# Reading a nanobody interface with an actinomycete N-acetyltransferase

The target is an N-acetyltransferase from Actinomycetota, possibly one domain of it: MDVKVTDVPGNKRYEARGDGGETAGFAEYRTTTDGLVVFTHTEVDPSYKGQGVGGRLVQGALDDVRAHGMRVLPVCSFVRKWIERHPDYADLVYRVEESRVTD

The starting binder is a 115-residue nanobody: QVQLVESGGGLVQAGGSLRLSCAASGFTETNLNRYWYRQAPGKEREWVAAIYSDDDSTEYADSVKGRFTISRDNAKNTVYLQMNSLKPEDTAVYYCYVLQLVQYWGQGTQVTVSA

Here is the predicted structure of the unmutated complex.
């Protein structure tokens, strides 16, 4: 199933849109002043269940976050579980200490 | 106090074997997904292996499939990486990793494979 994943800052969420422009799902977020994207809630429209929309939504959102040099905090369990099964995205998750901050 | 402590690294000749351990403590949950990563000098950190808590399935990076085996002992809250048929390109610092809300990493253990 091909959907287009787009950042919609006015709604503070990433949206997955089908061929007709309808919203198939979304991943809500908040941002911090430090460039952290906090994913809080994810939904997939029931009519799109079982078509891989949730995974495409998360991947598209995380790829966009990476492209903007930002990090994520996966408060939303859907996003967190996706990252757990895609370890190549692990370093995108926020790490509290071991950063250059204490240097 | 959350801790991940790797051990078992060392110097080994090509073709040899080594077993790494990672003991976890201080986590409120005991059945967590466990991961190994490595970072070679001058390179970015790369994922190596995972063992998943929900179905005990394992997954490996293509570069180590067939040579490395991840396993765990839940009674000891410890995960292992059995590394066989080692090659010089396996030389790296090996880290264990746990994801909850944020990333947790161990301090790393050096593995050096000489030709």
């Amino acid at each position: 199933m091909d959907v287009k994943v787009t950042d919609v800052p006015g709604n503070k969420r990433y949206e997955a849109r089908g061929d007709g422009g309808e919203t198939a799902g979304f991943a809500e977020y908040r941002t911090t002043t430090d460039g952290l994207v906090v994913f809080t809630h994810t939904e997939v429209d029931p009519s799109y269940k079982g078509q891989g929309v949730g995974g495409r939504l998360v991947q598209g959102a995380l790829d966009d976050v990476r492209a903007h040099g930002m990090r994520v905090l996966p408060v939303c369990s859907f996003v967190r579980k996706w990252i757990e099964r895609h370890p190549d995205y692990a370093d995108l998750v926020y790490r509290v200490e071991e950063s250059r901050v204490t240097d | 106090q959350v801790q991940l402590v790797e051990s078992g690294g060392g110097l080994v000749q090509a073709g040899g074997s080594l077993r790494l351990s990672c003991a976890a403590s201080g986590f409120t949950e005991t059945n967590l997904n466990r991961y190994w990563y490595r970072q070679a000098p001058g390179k970015e950190r790369e994922w190596v292996a995972a063992i998943y808590s929900d179905d005990d399935s394992t997954e490996y990076a293509d570069s180590v499939k067939g040579r490395f085996t991840i396993s765990r002992d839940n009674a000891k809250n410890t995960v292992y990486l059995q590394m066989n048929s080692l090659k010089p390109e396996d030389t790296a610092v090996y880290y264990c990793y746990v994801l909850q809300l944020v990333q947790y990493w161990g301090q790393g253990t050096q593995v050096t494979v000489s030709a």

The site includes a helical stretch of the target, running from Arg80 through Glu84, Arg85 and Pro87 to Ala90. Beside it lie strand residue Leu73, loop residue Val75 and a loop from Val93 to Val96. The nanobody's CDR1 and CDR2 face the helical stretch, while CDR3 and framework residues reach both it and the loop.

Numbering is sequential along each chain, with no antibody scheme. All structures and outcomes here are computed, not measured. Each variant mutates the reference, meaning the best binder so far.

## 1. Positions 33 and 97

What happens on changing asparagine 33 to aspartate in CDR1 and tyrosine 97 to lysine in CDR3?

Prediction: Computed binding goes down. In the reference, Asn33 hydrogen-bonds to target Glu84 and Tyr97 rests on target Ala90. The variant has no reliable placement. Aspartate may repel the glutamate, and lysine may suit the nonpolar alanine poorly, but the two effects cannot be separated.

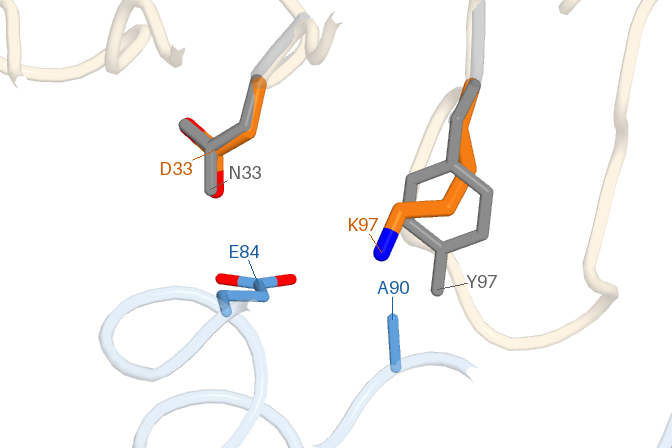
Asparagine 33 to aspartate and tyrosine 97 to lysine, overlaid on the reference pose near target Glu84 and Ala90, with old side chains gray, new ones orange and target residues blue. Only one of the repeated predictions is pictured each time, with dashes for its possible hydrogen bonds; the text counts only contacts that most of the models share.

## 2. Positions 100 and 102

How does CDR3 respond to glutamine 100 to arginine with valine 102 to threonine?

Prediction: The pair is expected to hurt. Gln100 only grazes target Arg80, whereas Val102 lies against target Tyr94 and Val96. The variant's pose is uncertain. Plausible costs are a positive charge near Arg80 and a hydroxyl in a hydrophobic contact.

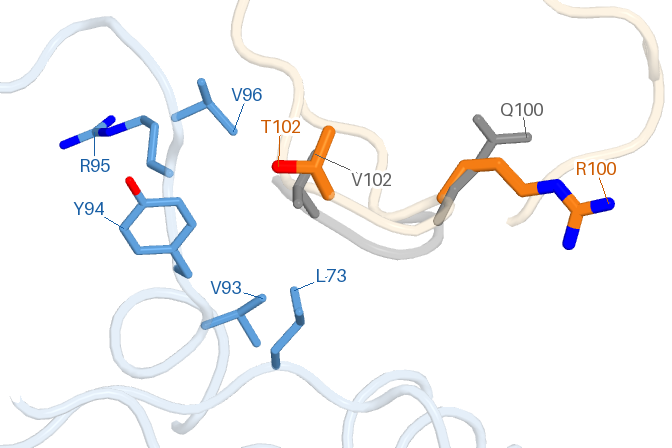
Glutamine 100 to arginine and valine 102 to threonine, overlaid on the reference pose with target Leu73 and Val93 to Val96.

## 3. Position 99

What does leucine 99 to histidine do in CDR3?

Prediction: It is predicted to be deleterious. Leu99 nestles against target Ile83 and Val93, and with histidine no dependable complex emerges. Since this mutation stands alone, it suggests that a polar ring is a poor substitute for leucine between those aliphatic side chains.

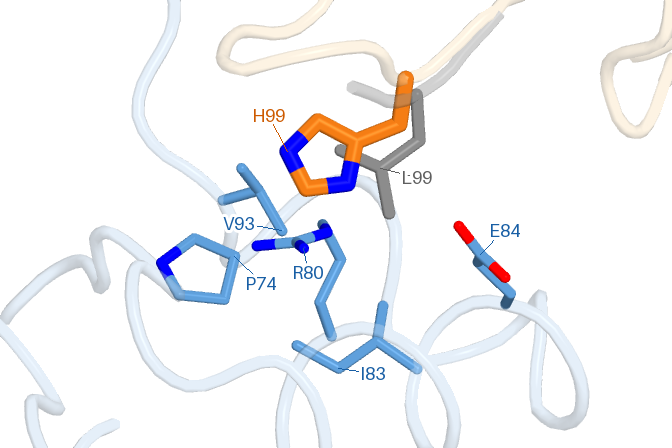
Leucine 99 to histidine, overlaid on the reference pose among target Arg80, Ile83, Glu84 and Val93.

## 4. Positions 33 and 52

What follows from asparagine 33 to serine in CDR1 and tyrosine 52 to asparagine in CDR2?

Prediction: The variant is inferior by the score and cannot be placed with confidence. Serine may be too short to reproduce Asn33's hydrogen bond to target Glu84, and asparagine lacks the ring that Tyr52 lays against target Arg85. Either could matter.

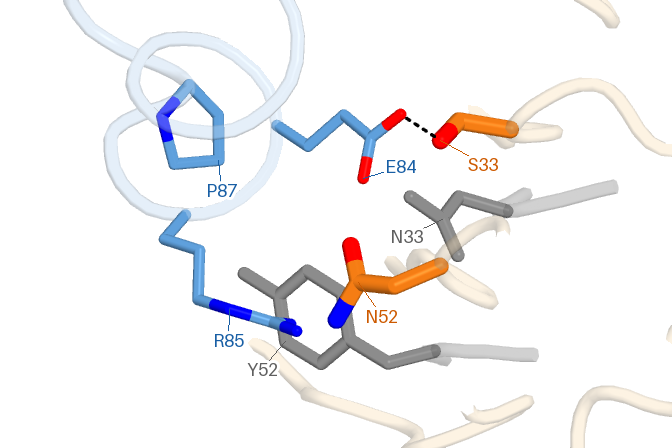
Asparagine 33 to serine and tyrosine 52 to asparagine, beside target Glu84, Arg85 and Pro87.

## 5. Positions 29 and 102

Suppose we combine glutamate 29 to arginine in CDR1 with valine 102 to threonine in CDR3?

Prediction: Computed binding falls, and the pose is unresolved. Glu29 has no lasting contact with the target, while Val102 covers target Tyr94 and Val96. Both variants carrying Thr102 lose ground, which casts suspicion on its polarity, although neither tests it alone.

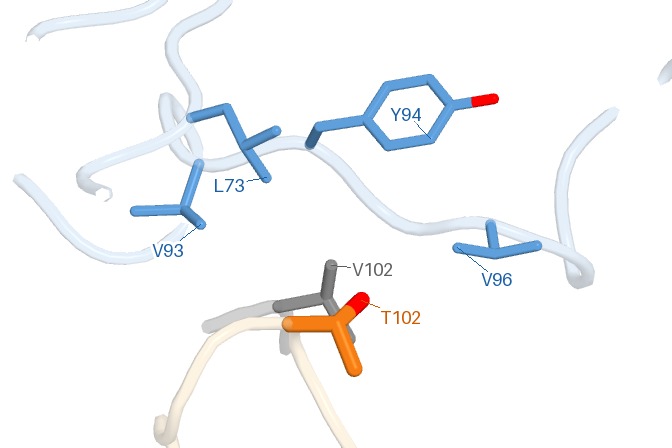
Valine 102 to threonine, overlaid on the reference pose near target Leu73, Val93, Tyr94 and Val96.

## 6. Positions 97 and 101

What is the effect of tyrosine 97 to threonine with leucine 101 to isoleucine, both in CDR3?

Prediction: The pair is predicted to stabilize the complex greatly, and this variant becomes the reference. Leu101 touches target Leu73 and Val75; Ile101 touches Val75 and Arg80. Thr97 gives up the tyrosine's contact with target Ala90.

Elsewhere, binder Leu99 gains target Glu84, binder Tyr37 leaves Ala90, and binder Gln103 loses a hydrogen bond to the backbone of target Val93. Isoleucine's branching may fit better, but these contacts do not explain so large a gain or assign it to one mutation.

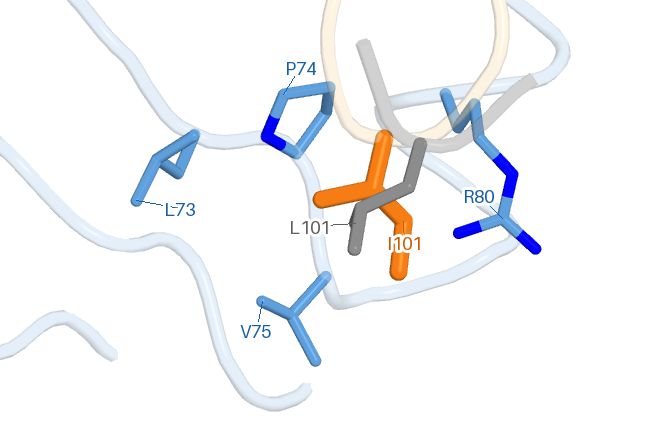
Leucine 101 to isoleucine, with target Leu73, Pro74, Val75 and Arg80.

## 7. Positions 55 and 99

How does the binder fare with aspartate 55 to tyrosine in CDR2 and leucine 99 to valine in CDR3?

Prediction: It is far inferior by the score, with no trustworthy pose. Asp55 forms a salt bridge with target Arg85, which neutral tyrosine cannot replace. Leu99 spans target Ile83, Glu84 and Val93, and the shorter valine may not reach them.

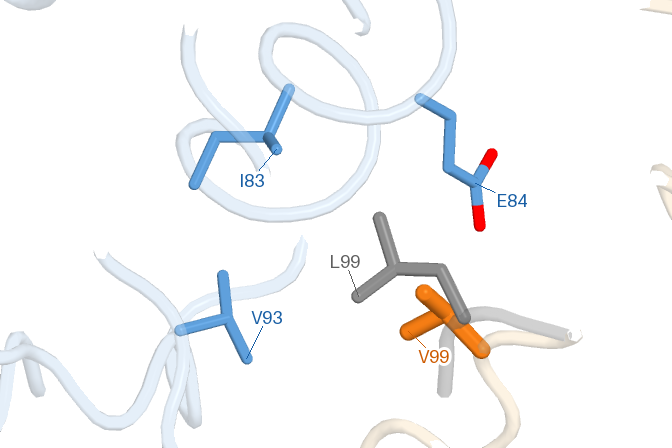
Leucine 99 to valine, overlaid on the reference pose beside target Ile83, Glu84 and Val93.

## 8. Position 59

What about glutamate 59 to leucine in CDR2?

Prediction: The mutation is predicted to be roughly neutral, so the reference stays. Glu59 merely brushes target Arg85 and Pro87, whereas leucine settles on the proline. Binder Tyr52 gains packing and a hydrogen bond to the backbone at target Glu84, while binder Tyr35 stops packing there. New contacts need not bring a net gain.

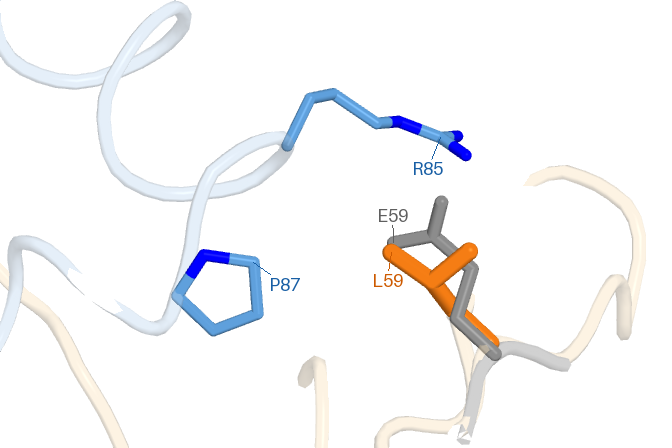
Glutamate 59 to leucine, next to target Arg85 and Pro87.

## 9. Positions 35 and 52

What comes of tyrosine 35 to lysine in CDR1 with tyrosine 52 to glutamine in CDR2?

Prediction: Together they are expected to hurt badly, and the binder has no convincing placement. Tyr35 hydrogen-bonds to the backbone of target Glu84 and lies against Glu84 and Pro87; Tyr52 leans on target Arg85. Flexible polar chains probably cannot supply the flat surfaces of these rings.

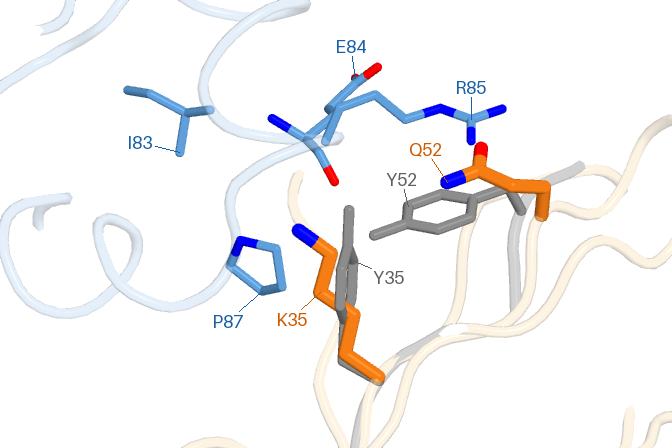
Tyrosine 35 to lysine and tyrosine 52 to glutamine, overlaid on the reference pose with target Ile83, Glu84, Arg85 and Pro87.

## 10. Positions 52 and 99

Where does tyrosine 52 to serine in CDR2, with leucine 99 to phenylalanine in CDR3, leave the binder?

Prediction: Computed binding drops sharply, and no firm pose results. Serine removes the ring from target Arg85. Phenylalanine stays hydrophobic but may be too bulky for leucine's place among target Ile83, Glu84 and Val93. The blame cannot be divided.

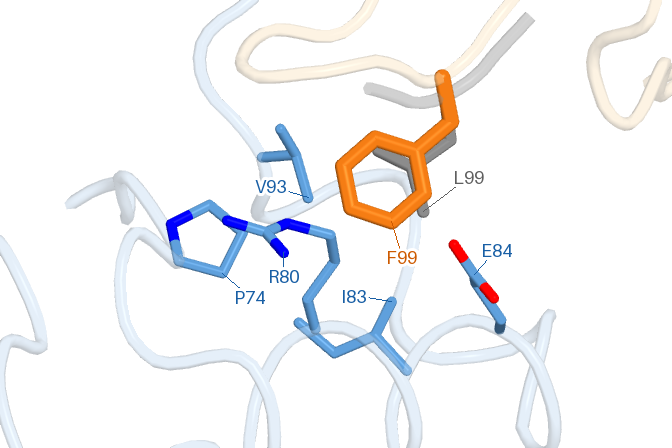
Leucine 99 to phenylalanine, among target Pro74, Arg80, Ile83, Glu84 and Val93.

## 11. Position 103

How does glutamine 103 to serine in CDR3 compare?

Prediction: It is predicted to be beneficial and is carried forward. Gln103 touches target Ala90 and Val93, and its backbone hydrogen-bonds to those of target Tyr94 and Val96. Serine keeps that pairing and the Val93 contact, and adds hydrogen bonds to the backbone of Val93 and Tyr94.

Binder Tyr37 and Leu99 now take up Ala90, though Leu99 leaves target Ile83, Glu84 and Val93. A small side chain may let the backbones sit together more comfortably.

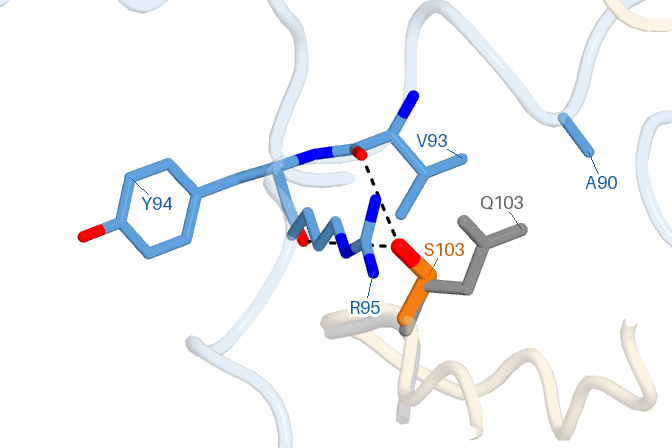
Glutamine 103 to serine, with target Ala90, Val93, Tyr94 and Arg95.

## 12. Positions 35 and 103

What if tyrosine 35 to lysine in CDR1 accompanies serine 103 to tyrosine in CDR3?

Prediction: The combination is predicted to destabilize the complex severely, leaving its geometry in doubt. Lysine again replaces the ring on target Glu84 and Pro87. Tyrosine may also crowd the place where Ser103 bonds to target Val93 and Tyr94.

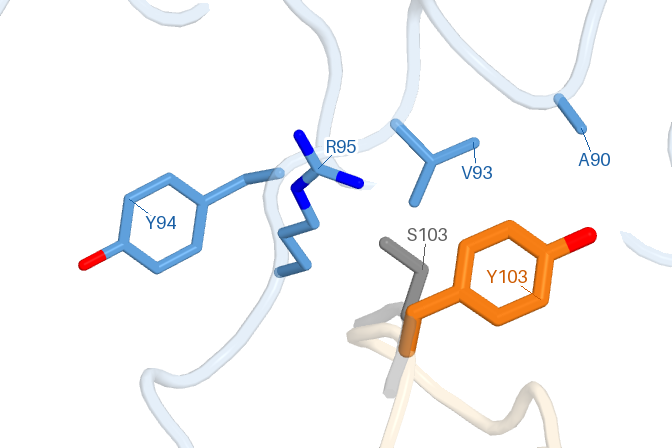
Serine 103 to tyrosine, near target Ala90, Val93, Tyr94 and Arg95.

## 13. Positions 54 and 101

What results from aspartate 54 to tyrosine in CDR2 and isoleucine 101 to methionine in CDR3?

Prediction: The variant is much inferior by the score and lacks a credible pose. Asp54 makes the other salt bridge to target Arg85, and tyrosine removes its charge. Ile101, which in this reference meets target Leu73, Val75 and Arg80, gives way to a more flexible chain that may fit less snugly.

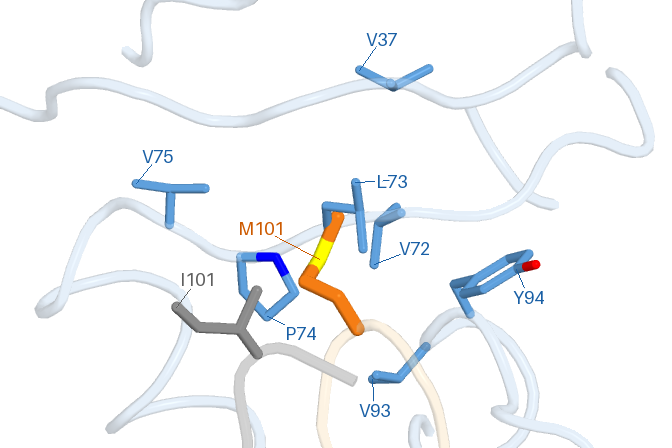
Isoleucine 101 to methionine, overlaid on the reference pose near target Leu73, Pro74, Val75 and Val93.

## 14. Positions 55 and 103

How do aspartate 55 to tryptophan in CDR2 and serine 103 to aspartate in CDR3 play out?

Prediction: They are predicted to be strongly deleterious, and the variant cannot be positioned reliably. Tryptophan cannot form Asp55's salt bridge with target Arg85. Aspartate cannot donate a hydrogen bond as serine's hydroxyl can, and may be unwelcome beside the backbone of target Val93 and Tyr94.

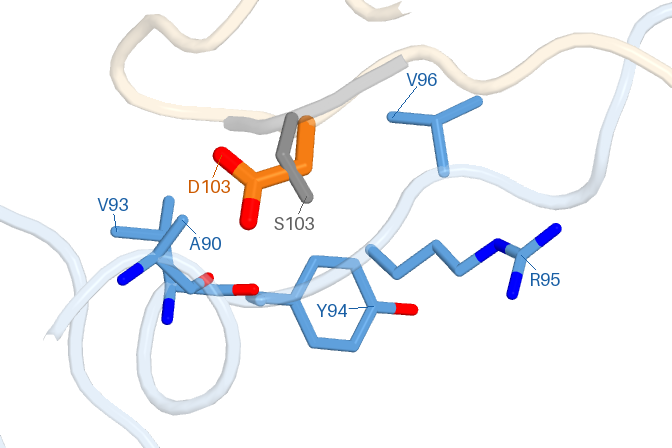
Serine 103 to aspartate, overlaid on the reference pose with target Ala90 and Val93 to Val96.

## 15. Positions 97 and 103

What do threonine 97 to phenylalanine and serine 103 to alanine do together in CDR3?

Prediction: Computed binding goes up, making this the new reference. Phe97 reaches target Ala90, which Thr97 does not steadily touch. Ala103 gives up serine's additional hydrogen bonds, but keeps the backbone pairing with target Tyr94 and Val96 and contacts Val93 and Arg95.

Binder Leu99 shifts from Ala90 to target Arg80, Ile83 and Val93. Better nonpolar packing is a reasonable inference, though neither mutation earns the credit alone.

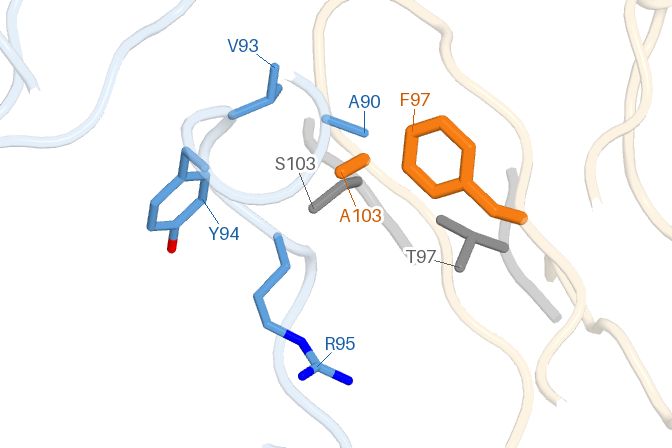
Threonine 97 to phenylalanine and serine 103 to alanine, with target Ala90, Val93, Tyr94 and Arg95.

## 16. Position 101

What does isoleucine 101 to tryptophan do in CDR3?

Prediction: It is expected to hurt, so isoleucine stays. Ile101 fits against target Leu73, Val75 and Arg80, while tryptophan retains only Arg80. The large ring apparently cannot settle onto the aliphatic patch.

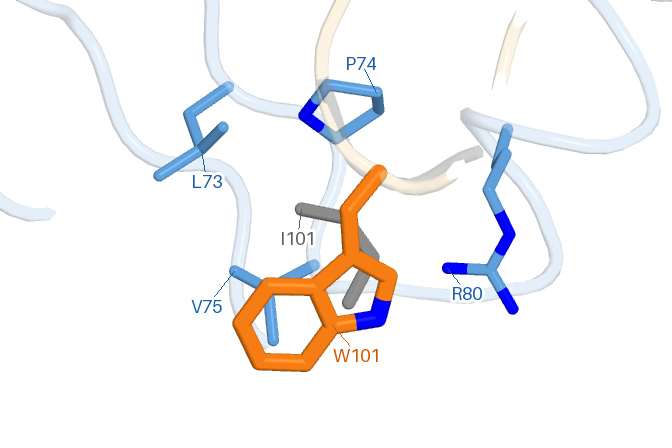
Isoleucine 101 to tryptophan, beside target Leu73, Pro74, Val75 and Arg80.

## What this target asks of a binder

Variant 15 is the best overall, far superior to the start by the score and with a confidently modelled interface. Its net mutations are tyrosine 97 to phenylalanine, leucine 101 to isoleucine and glutamine 103 to alanine.

Its sequence: QVQLVESGGGLVQAGGSLRLSCAASGFTETNLNRYWYRQAPGKEREWVAAIYSDDDSTEYADSVKGRFTISRDNAKNTVYLQMNSLKPEDTAVYYCFVLQIVAYWGQGTQVTVSA

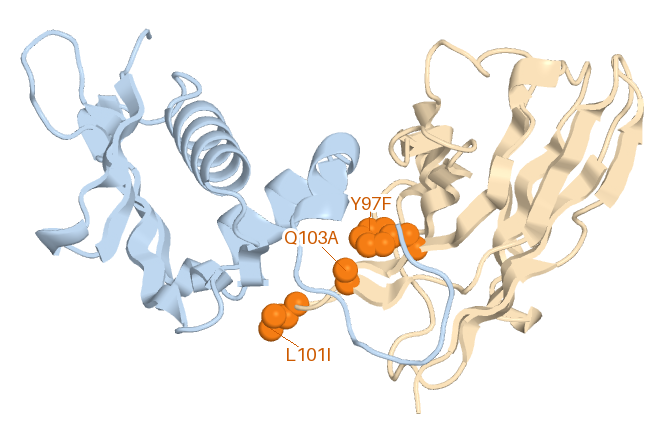
The final complex, with the target pale blue, the binder pale orange and side chains that differ from the start as orange spheres.

In CDR3, the predictions favor medium-sized aliphatic side chains: Leu99 against target Ile83 and Val93, Ile101 against Leu73 and Val75, and Val102 against Tyr94 and Val96. Position 103 does best when small and uncharged, with its backbone paired to the target loop. Position 97 is more permissive, since both threonine and phenylalanine appear in improved variants.

Along the helical stretch, the predictions favor keeping binder Asn33 and Tyr35 at target Glu84, framework Tyr37 and Trp47 on Pro87, and Tyr52, Asp54 and Asp55 around Arg85. That advice is less certain, because the framework pair is never varied and the others change only alongside a second mutation.

The clearest things to avoid are histidine at 99 and tryptophan at 101. The paired mutations also argue against polarity at 102, bulk or charge at 103, and removing the aromatic rings and acidic groups that meet target Glu84 and Arg85.